The target is a HAD family hydrolase from Coprococcus.

Target sequence: MNVVFFDVDGVLNSEKFLCEKHGEFINPKNVANLKMVVDATGAKLVMTSDWRKQVIDKDISKAHVRELIDRLADAGMEVYGATSSGDELRSKYGDYTRACAVKDYVTANSVEGYVILDDMDMDWEAHELDSHWINTENVLVGLSEADARNAISIINK

Starting minibinder sequence: GKAFRAAVKEYADEILDRIEDEVSLTDSQYQKAKDLLLKLIEEHIELKEAIGNPQGFMIMVGFPAMKILENMGVYSDKQLDEIRDIFDDVLD

Co-folded model of the target and the binder:
Amino acid sequence: MNVVFFDVDGVLNSEKFLCEKHGEFINPKNVANLKMVVDATGAKLVMTSDWRKQVIDKDISKAHVRELIDRLADAGMEVYGATSSGDELRSKYGDYTRACAVKDYVTANSVEGYVILDDMDMDWEAHELDSHWINTENVLVGLSEADARNAISIINK
Amino acid sequence: GKAFRAAVKEYADEILDRIEDEVSLTDSQYQKAKDLLLKLIEEHIELKEAIGNPQGFMIMVGFPAMKILENMGVYSDKQLDEIRDIFDDVLD
Repeated sequence: MNVVFFDVDGVLNSEKFLCEKHGEFINPKNVANLKMVVDATGAKLVMTSDWRKQVIDKDISKAHVRELIDRLADAGMEVYGATSSGDELRSKYGDYTRACAVKDYVTANSVEGYVILDDMDMDWEAHELDSHWINTENVLVGLSEADARNAISIINK
Repeated sequence: GKAFRAAVKEYADEILDRIEDEVSLTDSQYQKAKDLLLKLIEEHIELKEAIGNPQGFMIMVGFPAMKILENMGVYSDKQLDEIRDIFDDVLD
């Protein structure tokens, strides 16, 4: 299967969006760009975010969790899965990083093409994942249309 | 102004007090969390209107703090869940 590994903050929102759209967490323009990737590649959405357990459990008592689920559903998308917990990975590998969690998921799930959408360097190069990483711009834009085209290219390589 | 800075201080103080009181951390774990929180506040103090309300503080400080704390690899899932719940409660 193809996979989009995604964080939420700095990817499906930006600082500018959040300051201008008080009370909202998820930018529909960023979601539309994510939809472009999913539609072009058939990729499954796998969360790396610290939100991931609450989203998988559908804890809609949290406004940001409810909004993410609703915005994805409006675009015809849903979260397929999430990377493992820190306790699981430390038990298995002796340490946890977000990059280790992605690498573990790729190994366990027969992942073919994949991309990592994240606005921060989470040790991607140390785990040989930097060629899969799109460093999204977290201040103004989040996941851009250009990022989406790059993501499609990375997945289809 | 003054109300913005008082609000930021109130959020930070309440979060840190609750973490210290309610989460079973080592002294090192607590100090790392405190140092991170204060660093993130310092980095965003120039955007004071953005972090002077609960949503802005959660987004600019809270969510990044949780991301970085998890990636440090020194906190259990239970500790991270409890810290996240404190952020959610204080900033709701």

All structures and binding outcomes here are predictions drawn from modelled interfaces, not measurements.

## Mutant 1: K67L

Lys67, on the binder's helix 3, forms salt bridges with the target's Asp7, Asp118 and Asp119 and lies against Met120, Met122 and the like-charged Arg98. With K67L on the binder, predicted binding is far down from the starting design.

The mutant cannot be placed reliably on the target. Leucine could suit the methionines, but it probably leaves the clustered aspartates without a positive partner.

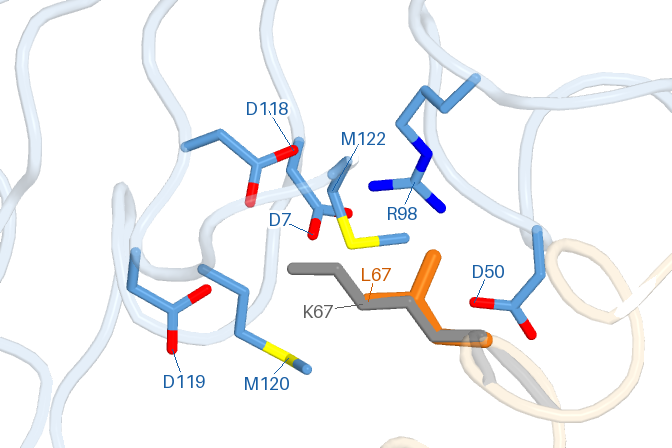
K67L is overlaid on the earlier pose near target Asp7, Asp118 and Asp119, with the old side chain gray, the new one orange and target residues blue. In every panel, a dashed line is a polar contact in that particular model; the discussion ignores those that don't recur across predictions.

## Mutant 2: Y75D

Tyr75 sits in a binder loop, where its backbone hydrogen-bonds to the target's Arg90. The Y75D mutant is predicted to underperform the starting design by a wide margin.

No dependable complex emerges. Aspartate has the same backbone atoms, so the old contact does not explain this; the loop may need the aromatic ring to keep its shape.

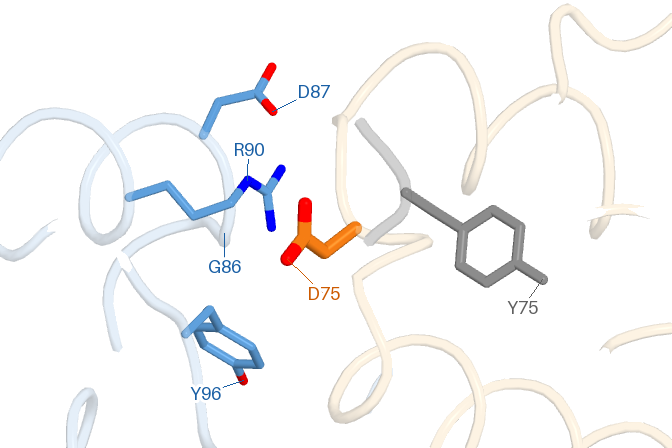
Y75D is overlaid on the earlier pose beside target Gly86, Asp87, Arg90 and Tyr96.

## Mutant 3: K67I

Isoleucine replaces the binder lysine that reaches the target's Asp7, Asp118 and Asp119. If you make K67I in the starting design, expected binding drops steeply.

The binder's position on the target becomes uncertain. Isoleucine branches differently from leucine yet fares similarly, suggesting that the missing charge matters more than the shape.

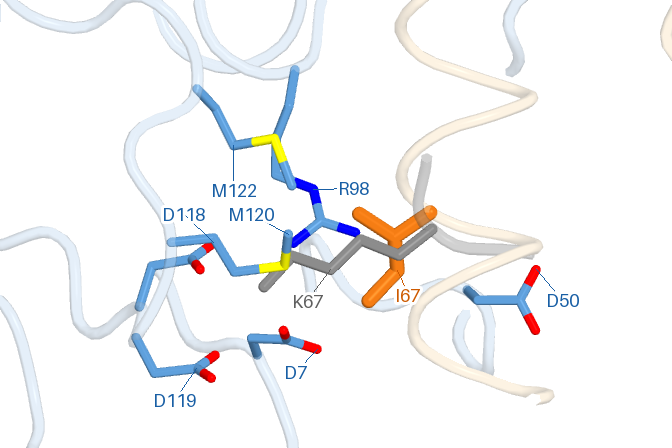
K67I is shown among target Asp7, Arg98, Asp118, Asp119 and Met120.

## Mutant 4: G73Y

Gly73, in a binder loop, only grazes the target's Arg90 and Tyr96. In terms of predicted binding, G73Y is a large step backward from the starting design.

There is no trustworthy bound structure to inspect. Glycine permits turns that other residues make poorly, so tyrosine may strain the loop or simply lack room.

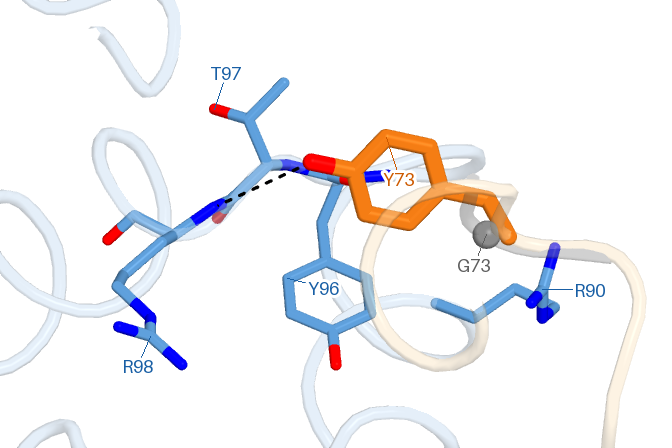
G73Y appears beside target Arg90, Tyr96, Thr97 and Arg98.

## Mutant 5: I59R

Ile59, on binder helix 3, rests against the target's Leu18 and Phe25. I59R leaves computed binding about level with the starting design, which remains the best design so far.

Arg59 keeps the Phe25 contact but leaves Leu18. Binder Gln55 lets go of target Gly23 and Glu24, while new packing includes binder Ile51 against target Cys19. Arginine's long hydrocarbon stem probably does part of isoleucine's job.

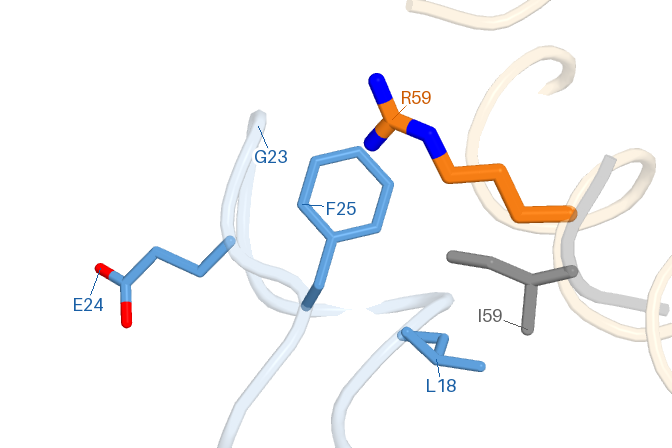
I59R is drawn with target Leu18, Gly23, Glu24 and Phe25.

## Mutant 6: E70R

Glu70, on binder helix 3, makes a salt bridge with the target's Arg52 and both touches and hydrogen-bonds to Tyr96. In predicted binding, the E70R mutant underperforms the starting design.

Arg70 pairs with target Asp50, but loses Tyr96 and brings a positive charge close to Arg52. Those costs likely outweigh the new salt bridge, which is why a charge must be judged against all its neighbours.

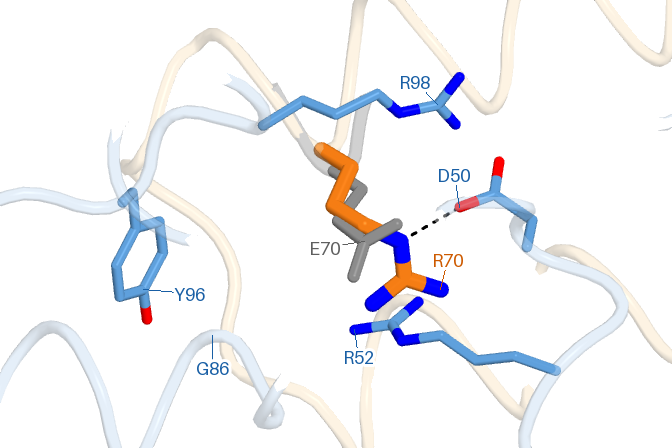
E70R is shown with target Asp50, Arg52, Tyr96 and Arg98.

## Mutant 7: K67Y

Tyrosine takes the place of binder Lys67, between the target's aspartate cluster and Met120 and Met122. Make K67Y, and modelled binding falls far below that of the starting design.

No convincing bound arrangement is found. Tyrosine can donate a hydrogen bond, but like leucine and isoleucine it is neutral, which strengthens the inference that this site needs a positive charge.

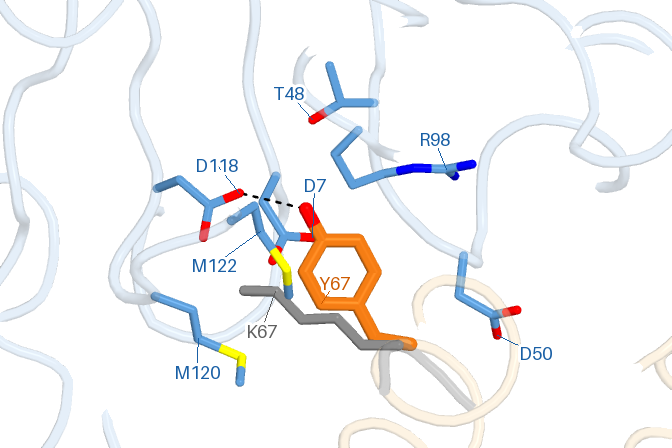
K67Y appears among target Asp7, Asp50, Asp118, Met120 and Met122.

## Mutant 8: E70D

This edit shortens binder Glu70, the partner of target Arg52 and Tyr96, by one carbon. For predicted binding, E70D is an improvement over the starting design, and this mutant becomes the best design so far.

Asp70 keeps both partners and also nestles against target Asp50. Elsewhere, binder Lys48 pairs with target Glu15, binder Asp85 with target Lys62, and the binder's Gly73 backbone with target Arg90, although binder Gln55 loses its contacts. The shorter acid may let the binder seat itself more favorably while still matching Arg52's charge.

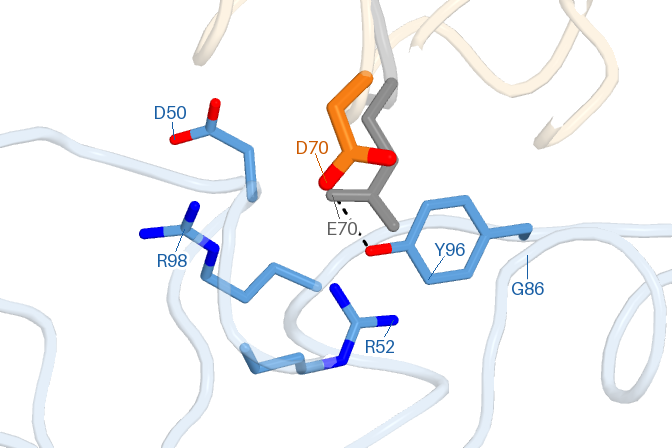
E70D is drawn beside target Asp50, Arg52 and Tyr96.

## Mutant 9: G52N

Gly52 lies in a binder loop and has no lasting contact with the target. With G52N added to the E70D design, predicted binding is down, and the edit is dropped.

Asn52 finds no steady partner either, and the salt bridge from binder Lys48 to target Glu15 disappears. The effect is probably indirect, with a changed loop shape disturbing the neighbouring helix.

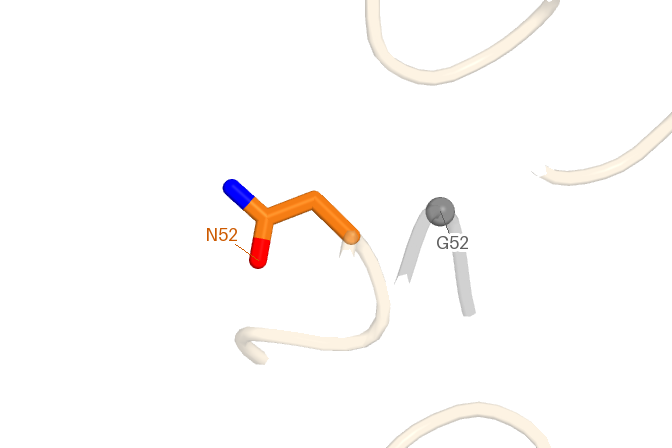
G52N is shown with no target residue near enough to draw.

## Mutant 10: K48F

Lys48, on binder helix 2, forms a salt bridge with the target's Glu15. The K48F mutant is predicted to outperform the best design so far, and the edit is carried forward with E70D.

Phe48 lies against Glu15, Lys16 and Cys19 on a target helix. Nearby, binder His44 gains a hydrogen bond to Glu15, and binder Ile51 meets target Cys19 and Glu20. Charged residues have hydrocarbon stems that a ring can cover, and this broader packing plausibly outweighs the lost salt bridge.

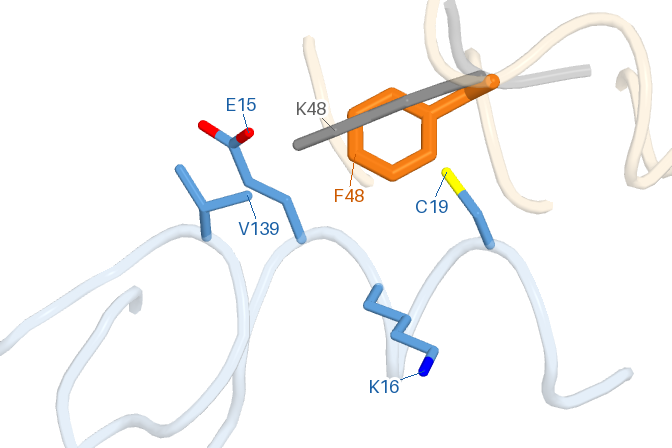
K48F is shown near target Glu15, Lys16 and Cys19, with the old binder overlaid on the new pose.

## Mutant 11: P64R

Pro64, on binder helix 3, makes no persistent contact with the target. If you make P64R in the best design so far, expected binding goes up, so the edit joins E70D and K48F.

Arg64 leans on target Glu15 and forms salt bridges with it and Asp119. Binder Lys67 adds a hydrogen bond to the backbone of target Asp9, and binder Phe63 touches target His64. The gain likely comes from pairing with these acids, including the one Lys48 used to serve. Removing proline may also help the helix, but this mutant cannot separate the two effects.

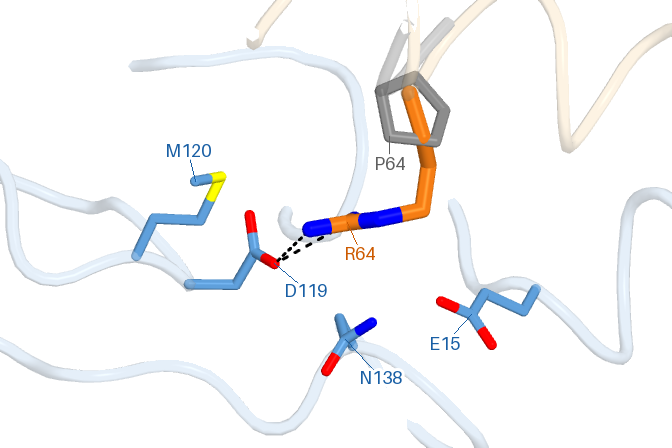
P64R appears with target Glu15, Asp119, Met120 and Asn138.

## Mutant 12: I68M

Ile68, on binder helix 3, touches the target's Met120. In computed binding, I68M is neither a gain nor a loss against the best design so far, so isoleucine stays.

Met68 touches the same residue, suggesting that either hydrophobic shape will serve here.

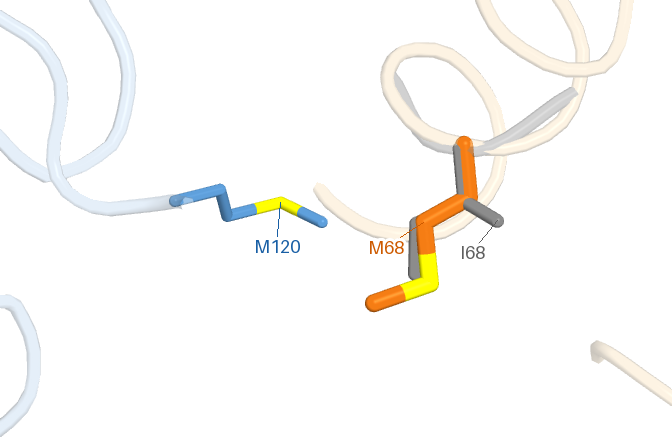
I68M is drawn next to target Met120.

## Mutant 13: D70E

Binder Asp70 pairs with the target's Arg52, hydrogen-bonds to Tyr96 and lies against Asp50. With D70E restoring the original glutamate, predicted binding is about flat against the best design so far, and Asp70 is retained.

Glu70 forms salt bridges with target Arg52 and Arg98 but no longer hydrogen-bonds to Tyr96. Aspartate's earlier advantage therefore seems to depend on context: with Phe48 and Arg64 present, either acid works.

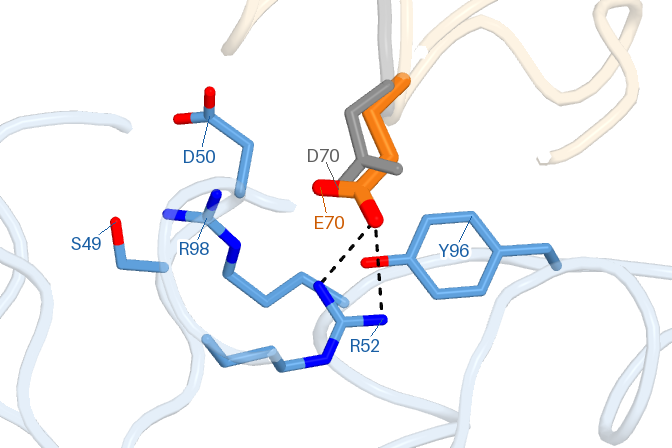
D70E is shown among target Asp50, Arg52, Tyr96 and Arg98.

## Mutant 14: D85K

Asp85, on binder helix 4, makes a salt bridge with the target's Lys62. The D85K mutant roughly matches the best design so far in modelled binding and is not kept.

Lys85 has no stable target contact, and binder Asp81 loses its hydrogen bond to target Gln54, while binder Asp88 now presses against Lys62. Asp88 may compensate, or the original salt bridge may contribute little.

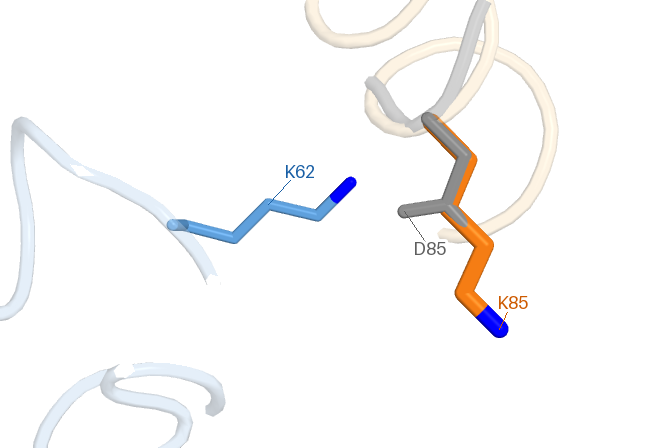
D85K appears with target Lys62.

## Mutant 15: F48I

Binder Phe48 covers the target's Glu15, Lys16 and Cys19. Make F48I in the best design so far, and predicted binding goes down, so phenylalanine stays.

Ile48 reaches only Cys19. Binder Asn53 also loses target Lys21 and His22, and binder Phe57 loses Cys19. Hydrophobicity alone appears insufficient; the broad ring probably covers more of the helix and helps seat neighbouring residues.

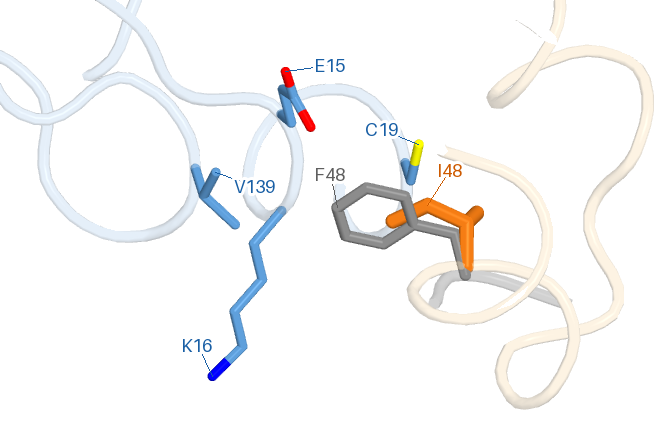
F48I is drawn with target Glu15, Lys16, Cys19 and Val139.

## What the predictions favor

The best design overall carries K48F, P64R and E70D. Its interface is modelled with confidence, and it is predicted to bind far better than the starting design.

Final sequence: GKAFRAAVKEYADEILDRIEDEVSLTDSQYQKAKDLLLKLIEEHIELFEAIGNPQGFMIMVGFRAMKILDNMGVYSDKQLDEIRDIFDDVLD

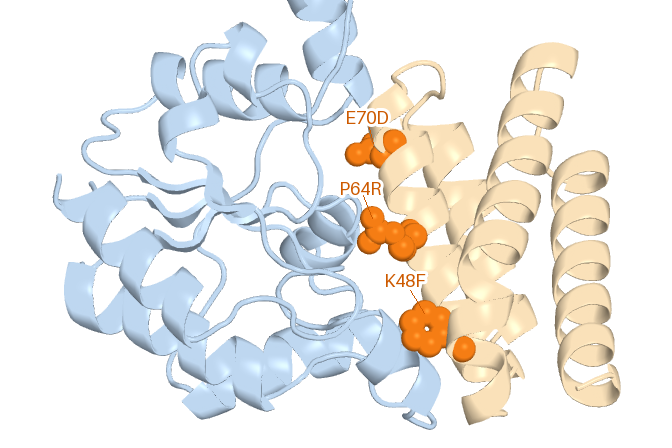
The final complex shows the target in pale blue and the binder in pale orange, with the K48F, P64R and E70D side chains as orange spheres.

The predictions favor a binder whose helix 3 matches the target's charges. That means lysine at 67 for the target's Asp7, Asp118 and Asp119, arginine at 64 for Glu15 and Asp119, and either acid at 70 for Arg52. On helix 2, they favor a broad aromatic side chain at 48, lying across the target's Glu15, Lys16 and Cyc-adjacent helix surface at Cys19.

Binder position 68 accepts isoleucine or methionine, 59 isoleucine or arginine, and 85 either charge. The binder's Phe63, Asn71, Asp77 and Arg84 contact the target in both the starting and final models, but their importance is untested.

The predictions argue against neutral replacements for binder Lys67, arginine at 70, and trading the ring at 48 for isoleucine. They also favor keeping the binder's loop residues Gly52, Gly73 and Tyr75, where the edits tried lower predicted binding even though these residues make little or no direct contact with the target.